How does a small protein grip a surface that mixes oily side chains with charges of both signs? Nonpolar groups gain from being hidden from water, whereas a buried charge needs a partner to repay the water it loses. This site, in a nucleotide modification associated domain-containing protein, presents both demands side by side.

The target sequence is: MILEKLENNNIQYTNIFSIMKNPKFLDDSFEMICNKLLQIFIKKHKDYGKENILEIGELGIAFRINEKVSRLKNLITSNKKPVNENIEDSWYDIAVYAIIAMLYKKGYFQKLDLSPKNKK

The starting binder, a 68-residue minibinder with two helices, is: SRERLEYLLRALKANLRMLQSELAQAEKELAESDDDEESEEIIDDIANKQHNIKQAKKAIRATKKKLA

A model of the two together, with the target as the first chain:
Amino acid sequence: MILEKLENNNIQYTNIFSIMKNPKFLDDSFEMICNKLLQIFIKKHKDYGKENILEIGELGIAFRINEKVSRLKNLITSNKKPVNENIEDSWYDIAVYAIIAMLYKKGYFQKLDLSPKNKK
Amino acid sequence: SRERLEYLLRALKANLRMLQSELAQAEKELAESDDDEESEEIIDDIANKQHNIKQAKKAIRATKKKLA
């Protein structure tokens, strides 16, 4: 159904897949990254739970971010050519930690659990 | 103040435990890796974690000295 309609309106179909790979608008690209950050957060929360973050607190989260920044600086200034995935992973980790710090500051990280659909 | 140093020490120790756990996991992933490019990425990650562990241990020693 949707594919038949998109084939008849090839520009519309191409636009949908281009947004998924090559976003047309800056706010769509920002949203795409936000959605990826959410998926990374969900996976890390399933794998590690809350205990480590609760123990290290806001100061400890700052330590984690600083470690990631230091790695980025080493990767960028190294004579070796890092794989783009390593640099991207560091940026994603920094962003997720920063959001966790905001949730922690508001008290939401301590009080709330993943929604039922994401616990699995 | 002493309270601030004690908080710093607890946070540093907790971070060290996280780093050590992450290093152990990375070492396991290296042992299981069959791809040369993947293995090289894991080796670099291990080296970075080892460096961060050394820095965390140094900061713990310095903080303990200030508390003494």
């Amino acid at each position: 159904m949707i594919l038949e309609k998109l084939e008849n309106n090839n520009i519309q179909y191409t636009n949908i897949f281009s947004i998924m790979k090559n976003p047309k608008f800056l706010d769509d690209s920002f949203e795409m990254i936000c959605n990826k950050l959410l998926q990374i957060f969900i996976k890390k929360h399933k794998d590690y739970g809350k205990e480590n973050i609760l123990e290290i607190g806001e100061l400890g989260i700052a330590f984690r971010i600083n470690e990631k920044v230091s790695r980025l600086k080493n990767l960028i200034t190294s004579n070796k050519k890092p794989v783009n995935e390593n640099i991207e992973d560091s940026w994603y980790d920094i962003a997720v930690y920063a959001i966790i710090a905001m949730l922690y500051k508001k008290g939401y990280f301590q009080k709330l659990d993943l929604s039922p659909k994401n616990k699995k | 103040s002493r309270e601030r140093l004690e908080y710093l020490l607890r946070a540093l120790k907790a971070n060290l435990r996280m780093l050590q756990s992450e290093l152990a996991q990375a070492e396991k992933e290296l042992a299981e890796s069959d791809d040369d490019e993947e293995s090289e990425e894991i080796i670099d990650d291990i080296a970075n974690k080892q460096h961060n562990i050394k820095q965390a241990k140094k900061a713990i020693r310095a903080t303990k000295k200030k508390l003494a």

Every structure and binding effect described here is inferred by computation, and none is measured. Each design makes substitutions in the template, the best binder so far.

What does p.Asn15Val + p.Asn48Asp do? On the binder's first helix, Asn15 lies against target Phe63 and hydrogen bonds to Arg64 and Glu67. On the second, Asn48 rests on target Arg71.

Result: Predicted affinity is lower, and the template stays. No reliable binding arrangement emerges. Valine cannot make the hydrogen bonds of Asn15, which may matter, but the two substitutions cannot be judged separately.

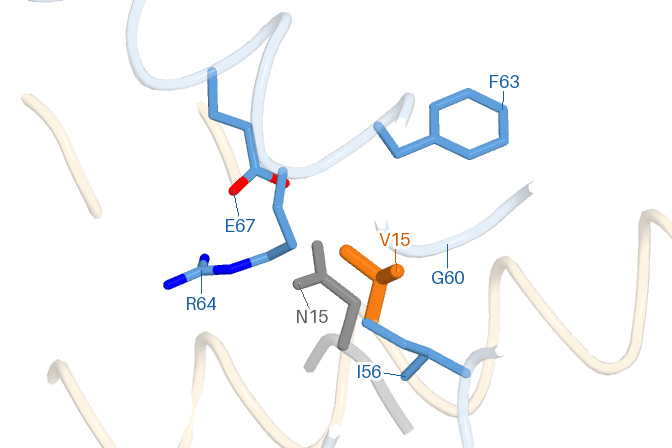
Binder p.Asn15Val near target Phe63, Arg64 and Glu67, with the old side chain gray, the new one orange and target residues blue. These views use one predicted model apiece and draw its polar contacts as dashes; the text follows the consensus of the predictions, so the two can differ.

How does p.Leu12Gln + p.Arg17Phe + p.Glu22Arg fare? All lie on the first helix, where Leu12 touches target Phe63, Arg17 forms a salt bridge with Glu55, and Glu22 forms one with Arg64.

Result: Predicted binding is weaker, so the template is unchanged. The complex is too uncertain for contacts to be read. Plausible costs include a polar group beside Phe63, a lost partner for Glu55 and a positive charge facing Arg64.

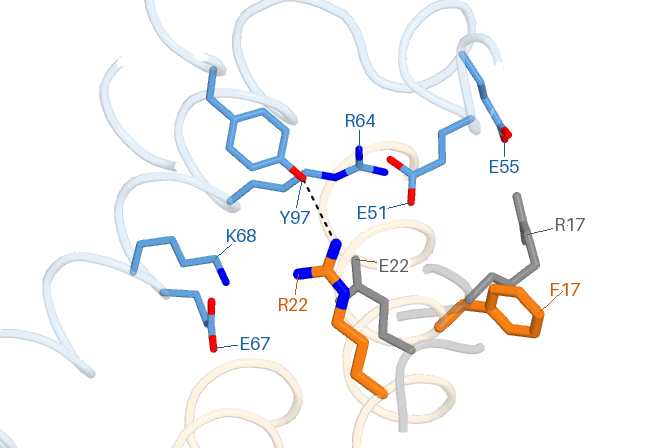
Binder p.Glu22Arg and p.Arg17Phe, with target Glu55, Arg64 and their neighbours.

What follows from p.Leu19Asn alone? This first-helix leucine lies against target Glu67.

Result: Predicted affinity is higher, and this design becomes the template. Asn19 hydrogen bonds to Glu67. An amide probably suits that carboxylate better than a hydrocarbon does, enough to offset binder Lys49 now sitting near the like-charged target Arg64.

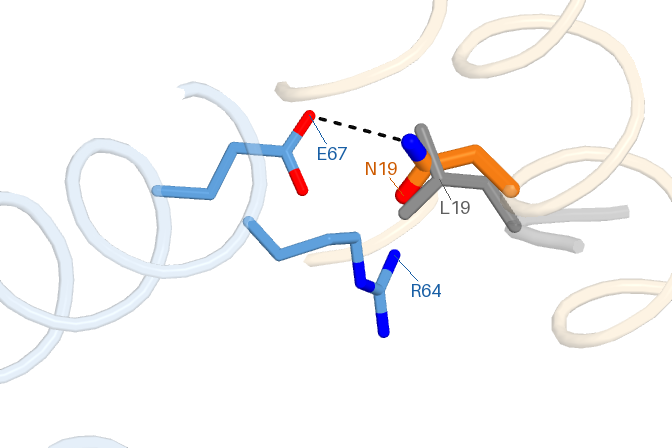
Binder p.Leu19Asn beside target Arg64 and Glu67.

What about p.Asn15Val + p.Arg17Lys + p.Ala56Arg? Binder Asn15 currently touches target Phe63 and hydrogen bonds to Glu67, while Arg17 pairs with Glu55. Ala56, on the second helix, has no lasting contact.

Result: The design has stronger predicted binding, and all three substitutions are kept. Val15 nestles against target Ile56, Gly60 and Phe63, while Lys17 only grazes Glu55. Binder Arg56 lies on Phe63 and forms a salt bridge with Glu67. Valine may be acceptable now because Asn19 and Arg56 satisfy Glu67, although no substitution is isolated.

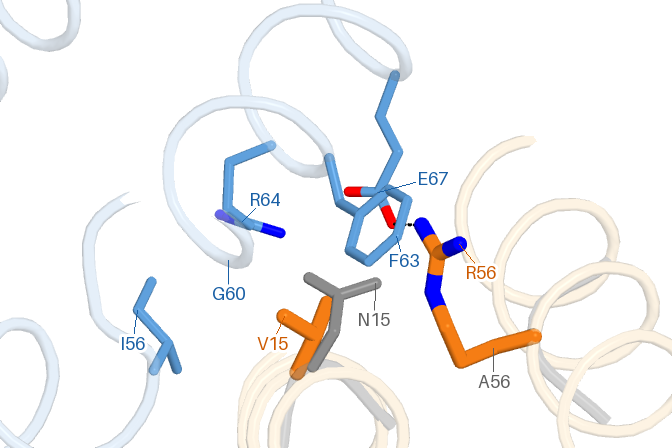
Binder p.Asn15Val and p.Ala56Arg with target Ile56, Gly60, Phe63, Arg64 and Glu67.

Where does p.Leu8Lys + p.Glu22Ile + p.Arg56Leu lead? Binder Leu8, on the first helix, and Arg56 both touch target Phe63. Arg56 also pairs with Glu67, and Glu22 with Arg64.

Result: Predicted affinity is much lower, and the template stands. The model cannot place this binder with confidence. Removing salt bridges while bringing a charge toward an aromatic ring could account for the loss.

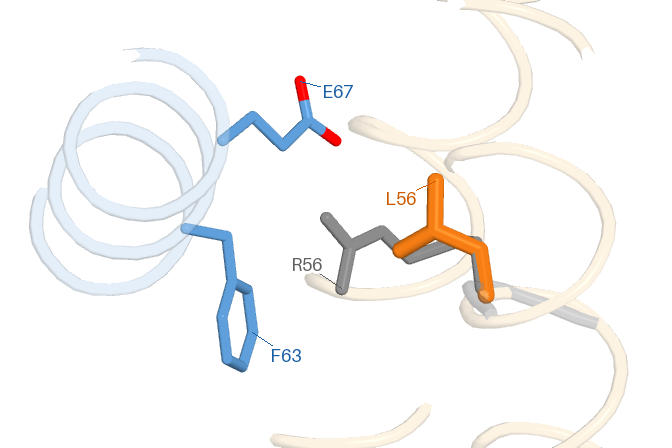
Binder p.Arg56Leu, laid onto the earlier design's pose, with target Phe63 and Glu67.

What is the effect of p.Tyr7Arg + p.Ala14Val + p.Asn52Val? On the first helix, Tyr7 covers target Leu59, and Ala14 sits against Glu55 and Ile56. Binder Asn52, on the second, touches Glu67.

Result: Predicted binding is far weaker, so none is retained. With no trustworthy complex, the reasons are conjecture: Leu59 loses an aromatic cover, Glu67 loses a polar neighbour, and valine may crowd position 14.

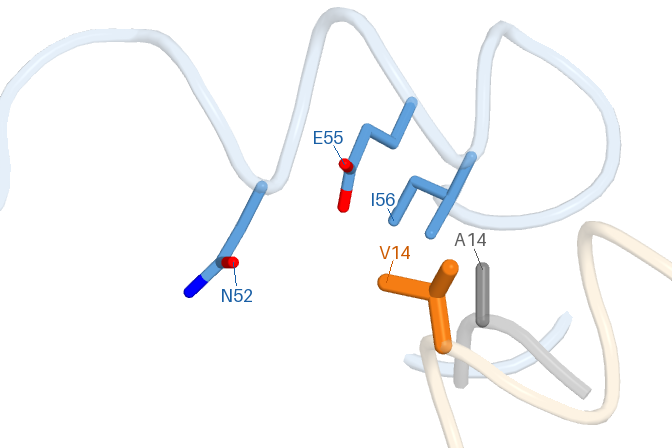
Binder p.Ala14Val beside target Asn52, Glu55 and Ile56.

And p.Ala14Thr + p.Glu22Asp? Binder Ala14 meets target Glu55 and Ile56, and Glu22 reaches Arg64.

Result: The pair gives lower predicted affinity and is set aside. Again the binder's position is unresolved. Threonine branches next to the backbone, as valine does, and may fit poorly, while aspartate keeps the charge but may be too short for Arg64.

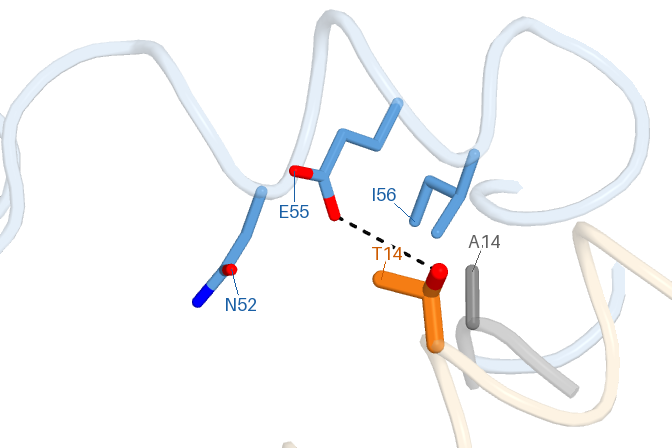
Binder p.Ala14Thr beside target Asn52, Glu55 and Ile56.

What does p.Asp36Glu bring? Asp36, on the binder's second helix, has no persistent contact with the target.

Result: Predicted affinity is essentially unchanged, and the template keeps aspartate. Glu36 also stays clear of the target, so its extra length presumably has little to act on.

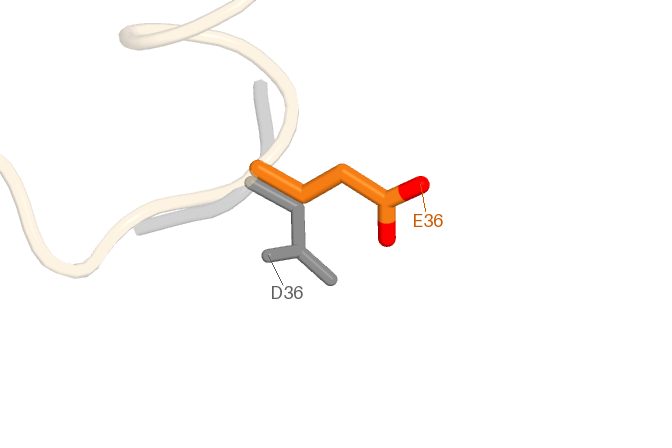
Binder p.Asp36Glu, with no target residue near enough to draw.

How does the binder respond to p.Ala14Gly + p.Asp45Glu? Its Ala14 rests on target Glu55 and Ile56, while Asp45, on the second helix, only brushes Arg71.

Result: Predicted binding is stronger, making this the template. Gly14 and Glu45 themselves make little contact. However, binder Tyr7 and Arg10 gain hydrogen bonds to the backbone of target Leu59 and Glu55, respectively. Val15 shifts from Phe63 toward Arg64, and Arg56 leaves Phe63. Glycine usually costs helix stability, but here it may let the helix settle closer. That would fit the losses with valine and threonine, though position 14 never changes alone.

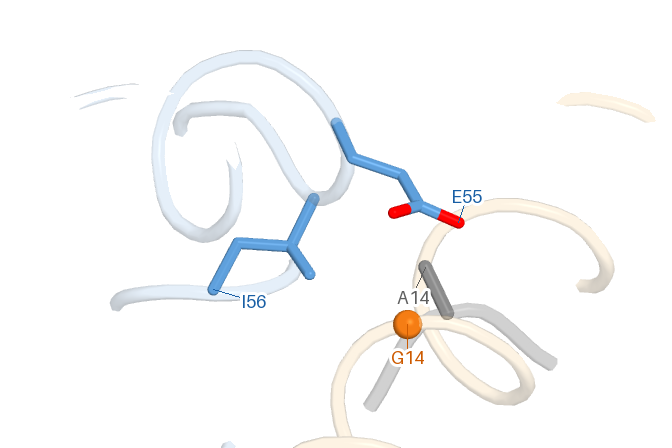
Binder p.Ala14Gly next to target Glu55 and Ile56.

What comes of p.Asn48Asp + p.Ala59Gly + p.Lys65Ala? Of these second-helix residues, only Asn48 holds a steady contact, with target Arg71.

Result: Higher predicted affinity carries all three into the template. Asp48 still rests on Arg71, and binder Gly59 and Ala65 remain out of contact. Binder Val15 regains Phe63 and Glu40 pairs with target Lys80, while Asn19 loses a hydrogen bond to Arg64 and Asp44 its salt bridge to Arg71. Added negative charge may suit this basic region, but the contacts do not settle the cause. Both substitutions of the first design are now in the template, suggesting that context matters.

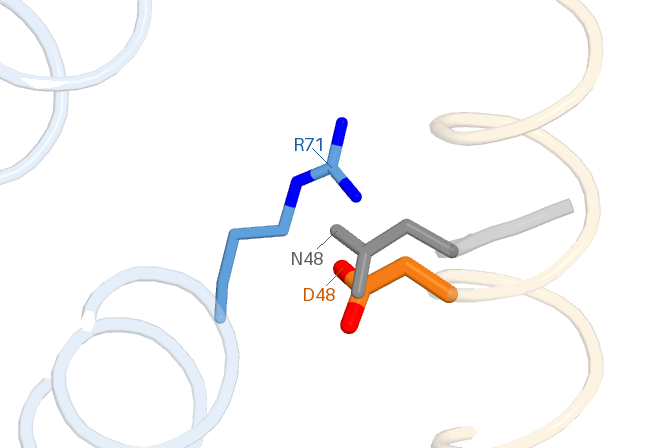
Binder p.Asn48Asp against target Arg71.

What happens with p.Arg10Asn + p.Ala11Val + p.Val15Asn? Along the first helix, Arg10 now skims target Glu55, Ala11 touches Leu59, and Val15 fits among Ile56, Gly60, Phe63 and Arg64.

Result: Predicted binding is much weaker, and the template holds. Asn10 has no stable contact, Val11 touches Leu59 and Phe63, and Asn15 trades valine's packing for a hydrogen bond to the Gly60 backbone. Binder Tyr7 loses its backbone hydrogen bonds to Glu58 and Leu59, and Leu8 leaves Leu59. Extra bulk at 11 and polarity at 15 may unseat the helix, outweighing the restored Asn19 and Asp44 contacts.

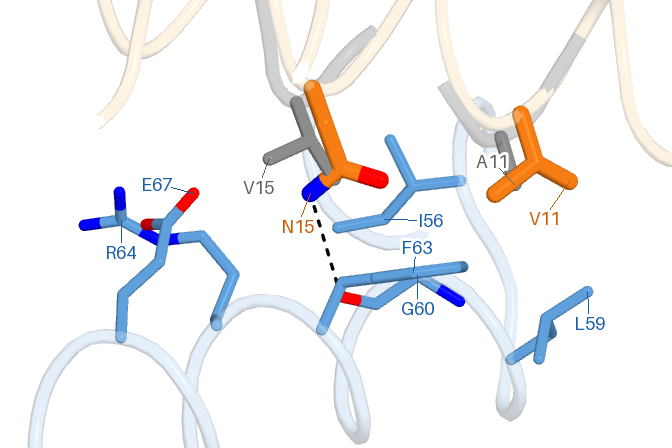
Binder p.Val15Asn and p.Ala11Val with target Ile56, Leu59, Gly60 and Phe63.

What difference does p.Asn19Lys make? Binder Asn19 hydrogen bonds to target Glu67.

Result: Far lower predicted affinity leaves asparagine in place. Lys19 forms a salt bridge with Glu67 but also approaches the positive Arg64. The binder's Tyr7, Val15 and Glu40 lose contacts with Glu58, Phe63 and Lys80, respectively. Between opposite charges, a neutral amide probably offers hydrogen bonding without repulsion.

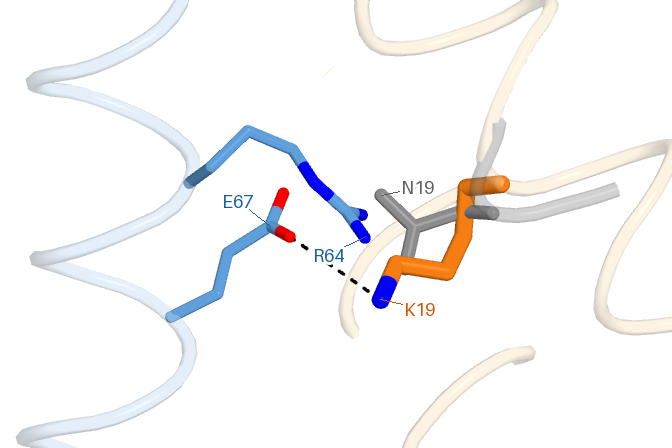
Binder p.Asn19Lys with target Arg64 and Glu67.

How about p.Asn19Gln + p.Glu40Asp + p.Glu41Tyr? Binder Asn19 bonds to target Glu67. On the second helix, Glu40 pairs with Lys80 and Glu41 touches Val83, both in a target loop.

Result: This combination shows weaker predicted binding and is dropped. Gln19 keeps the hydrogen bond, Asp40 loses Lys80, and Tyr41 lies against target Asn86. Binder Asp44 regains Arg71 and Arg56 regains Phe63, but Tyr7 loses its backbone bonds and Val15 leaves Phe63. The shorter acid or the longer amide could each be responsible.

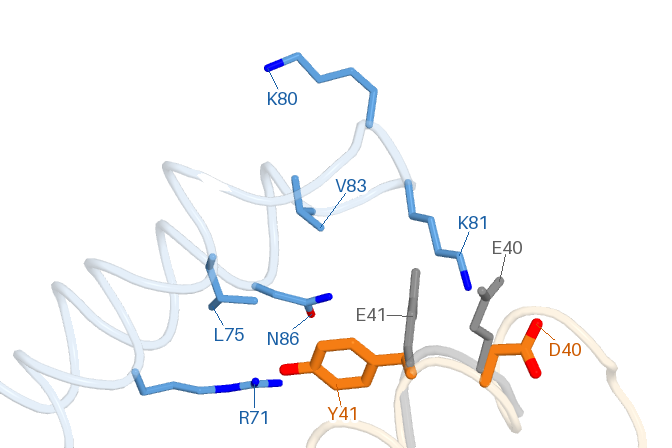
Binder p.Glu41Tyr and p.Glu40Asp near target Lys80, Val83 and Asn86.

What does p.Ala11Ser change? The binder's Ala11 sits against target Leu59.

Result: Predicted binding is about the same, and alanine stays. Ser11 keeps that contact and adds a hydrogen bond to the backbone of target Ile56. The bond may merely repay the cost of taking a hydroxyl out of water.

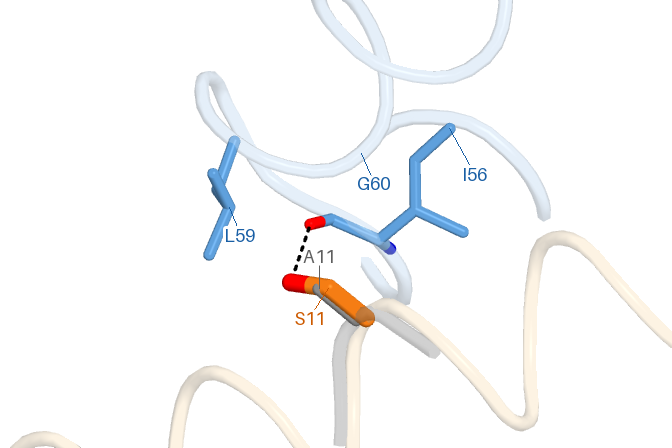
Binder p.Ala11Ser with target Ile56, Leu59 and Gly60.

Where does p.Glu22Trp take the design? Binder Glu22 forms a salt bridge with target Arg64.

Result: Predicted affinity is much lower, so glutamate remains. Trp22 lies against Arg64, while binder Met18 loses that residue, Val15 loses Phe63 and Glu40 loses Lys80. The ring apparently cannot replace the charge pair. With the earlier losses involving arginine, isoleucine and aspartate, this suggests that both charge and reach matter.

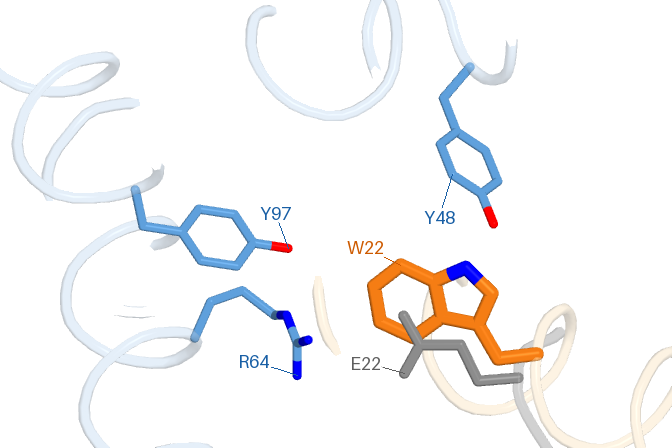
Binder p.Glu22Trp with target Tyr48, Arg64 and Tyr97.

What does p.Asp36Glu do in the present template? Binder Asp36 still has no steady partner on the target.

Result: There is no appreciable change in predicted binding, and the template is retained. Glu36 remains outside the interface, which likely explains the indifference.

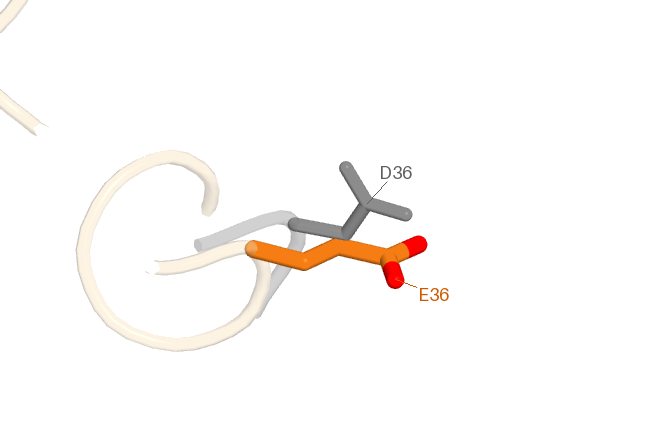
Binder p.Asp36Glu, with no target residue within drawing range.

The best design carries p.Ala14Gly + p.Asn15Val + p.Arg17Lys + p.Leu19Asn + p.Asp45Glu + p.Asn48Asp + p.Ala56Arg + p.Ala59Gly + p.Lys65Ala. Its predicted affinity is far higher than that of the start, and its interface is modelled with confidence.

Its sequence is: SRERLEYLLRALKGVLKMNQSELAQAEKELAESDDDEESEEIIDEIADKQHNIKQRKKGIRATKAKLA

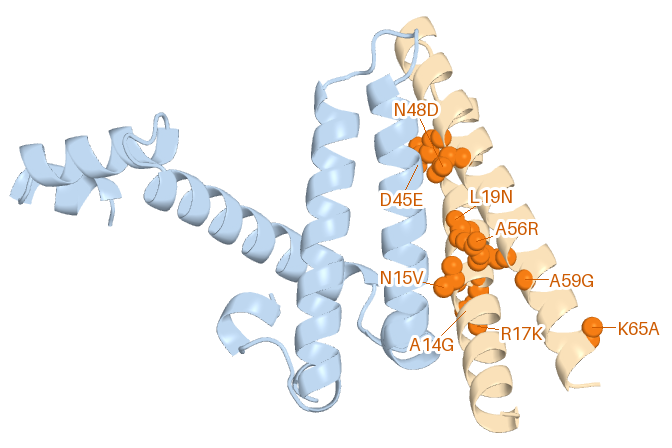
The whole final complex, with the target pale blue, the binder pale orange and side chains that differ from the start as orange spheres.

What, then, does this target want? The predictions favor nonpolar cover for its Ile56, Leu59, Gly60 and Phe63, supplied by binder Tyr7, Leu8, Ala11, Leu12 and Val15, with Tyr7 also bonding to the target backbone. They favor small residues at binder positions 11 and 14, and Met18 lying against target Asn52 and Arg64.

Around that patch, they favor matched polar partners. Binder Glu22 pairs with target Arg64, Lys17 with Glu55, and Arg56 with Glu67, which also takes a hydrogen bond from the neutral Asn19. Binder Glu40 and Asp44 pair with Lys80, and Asp48 rests on Arg71.

The clearest things to avoid are lysine at binder position 19 and tryptophan in place of Glu22, each tested alone. Designs with several substitutions argue more tentatively against branched residues at 14, polar or charged replacements for Leu8 and Leu12, and shorter acids at 22 and 40. Throughout, the predictions favor keeping the first helix seated over adding a contact that disturbs it.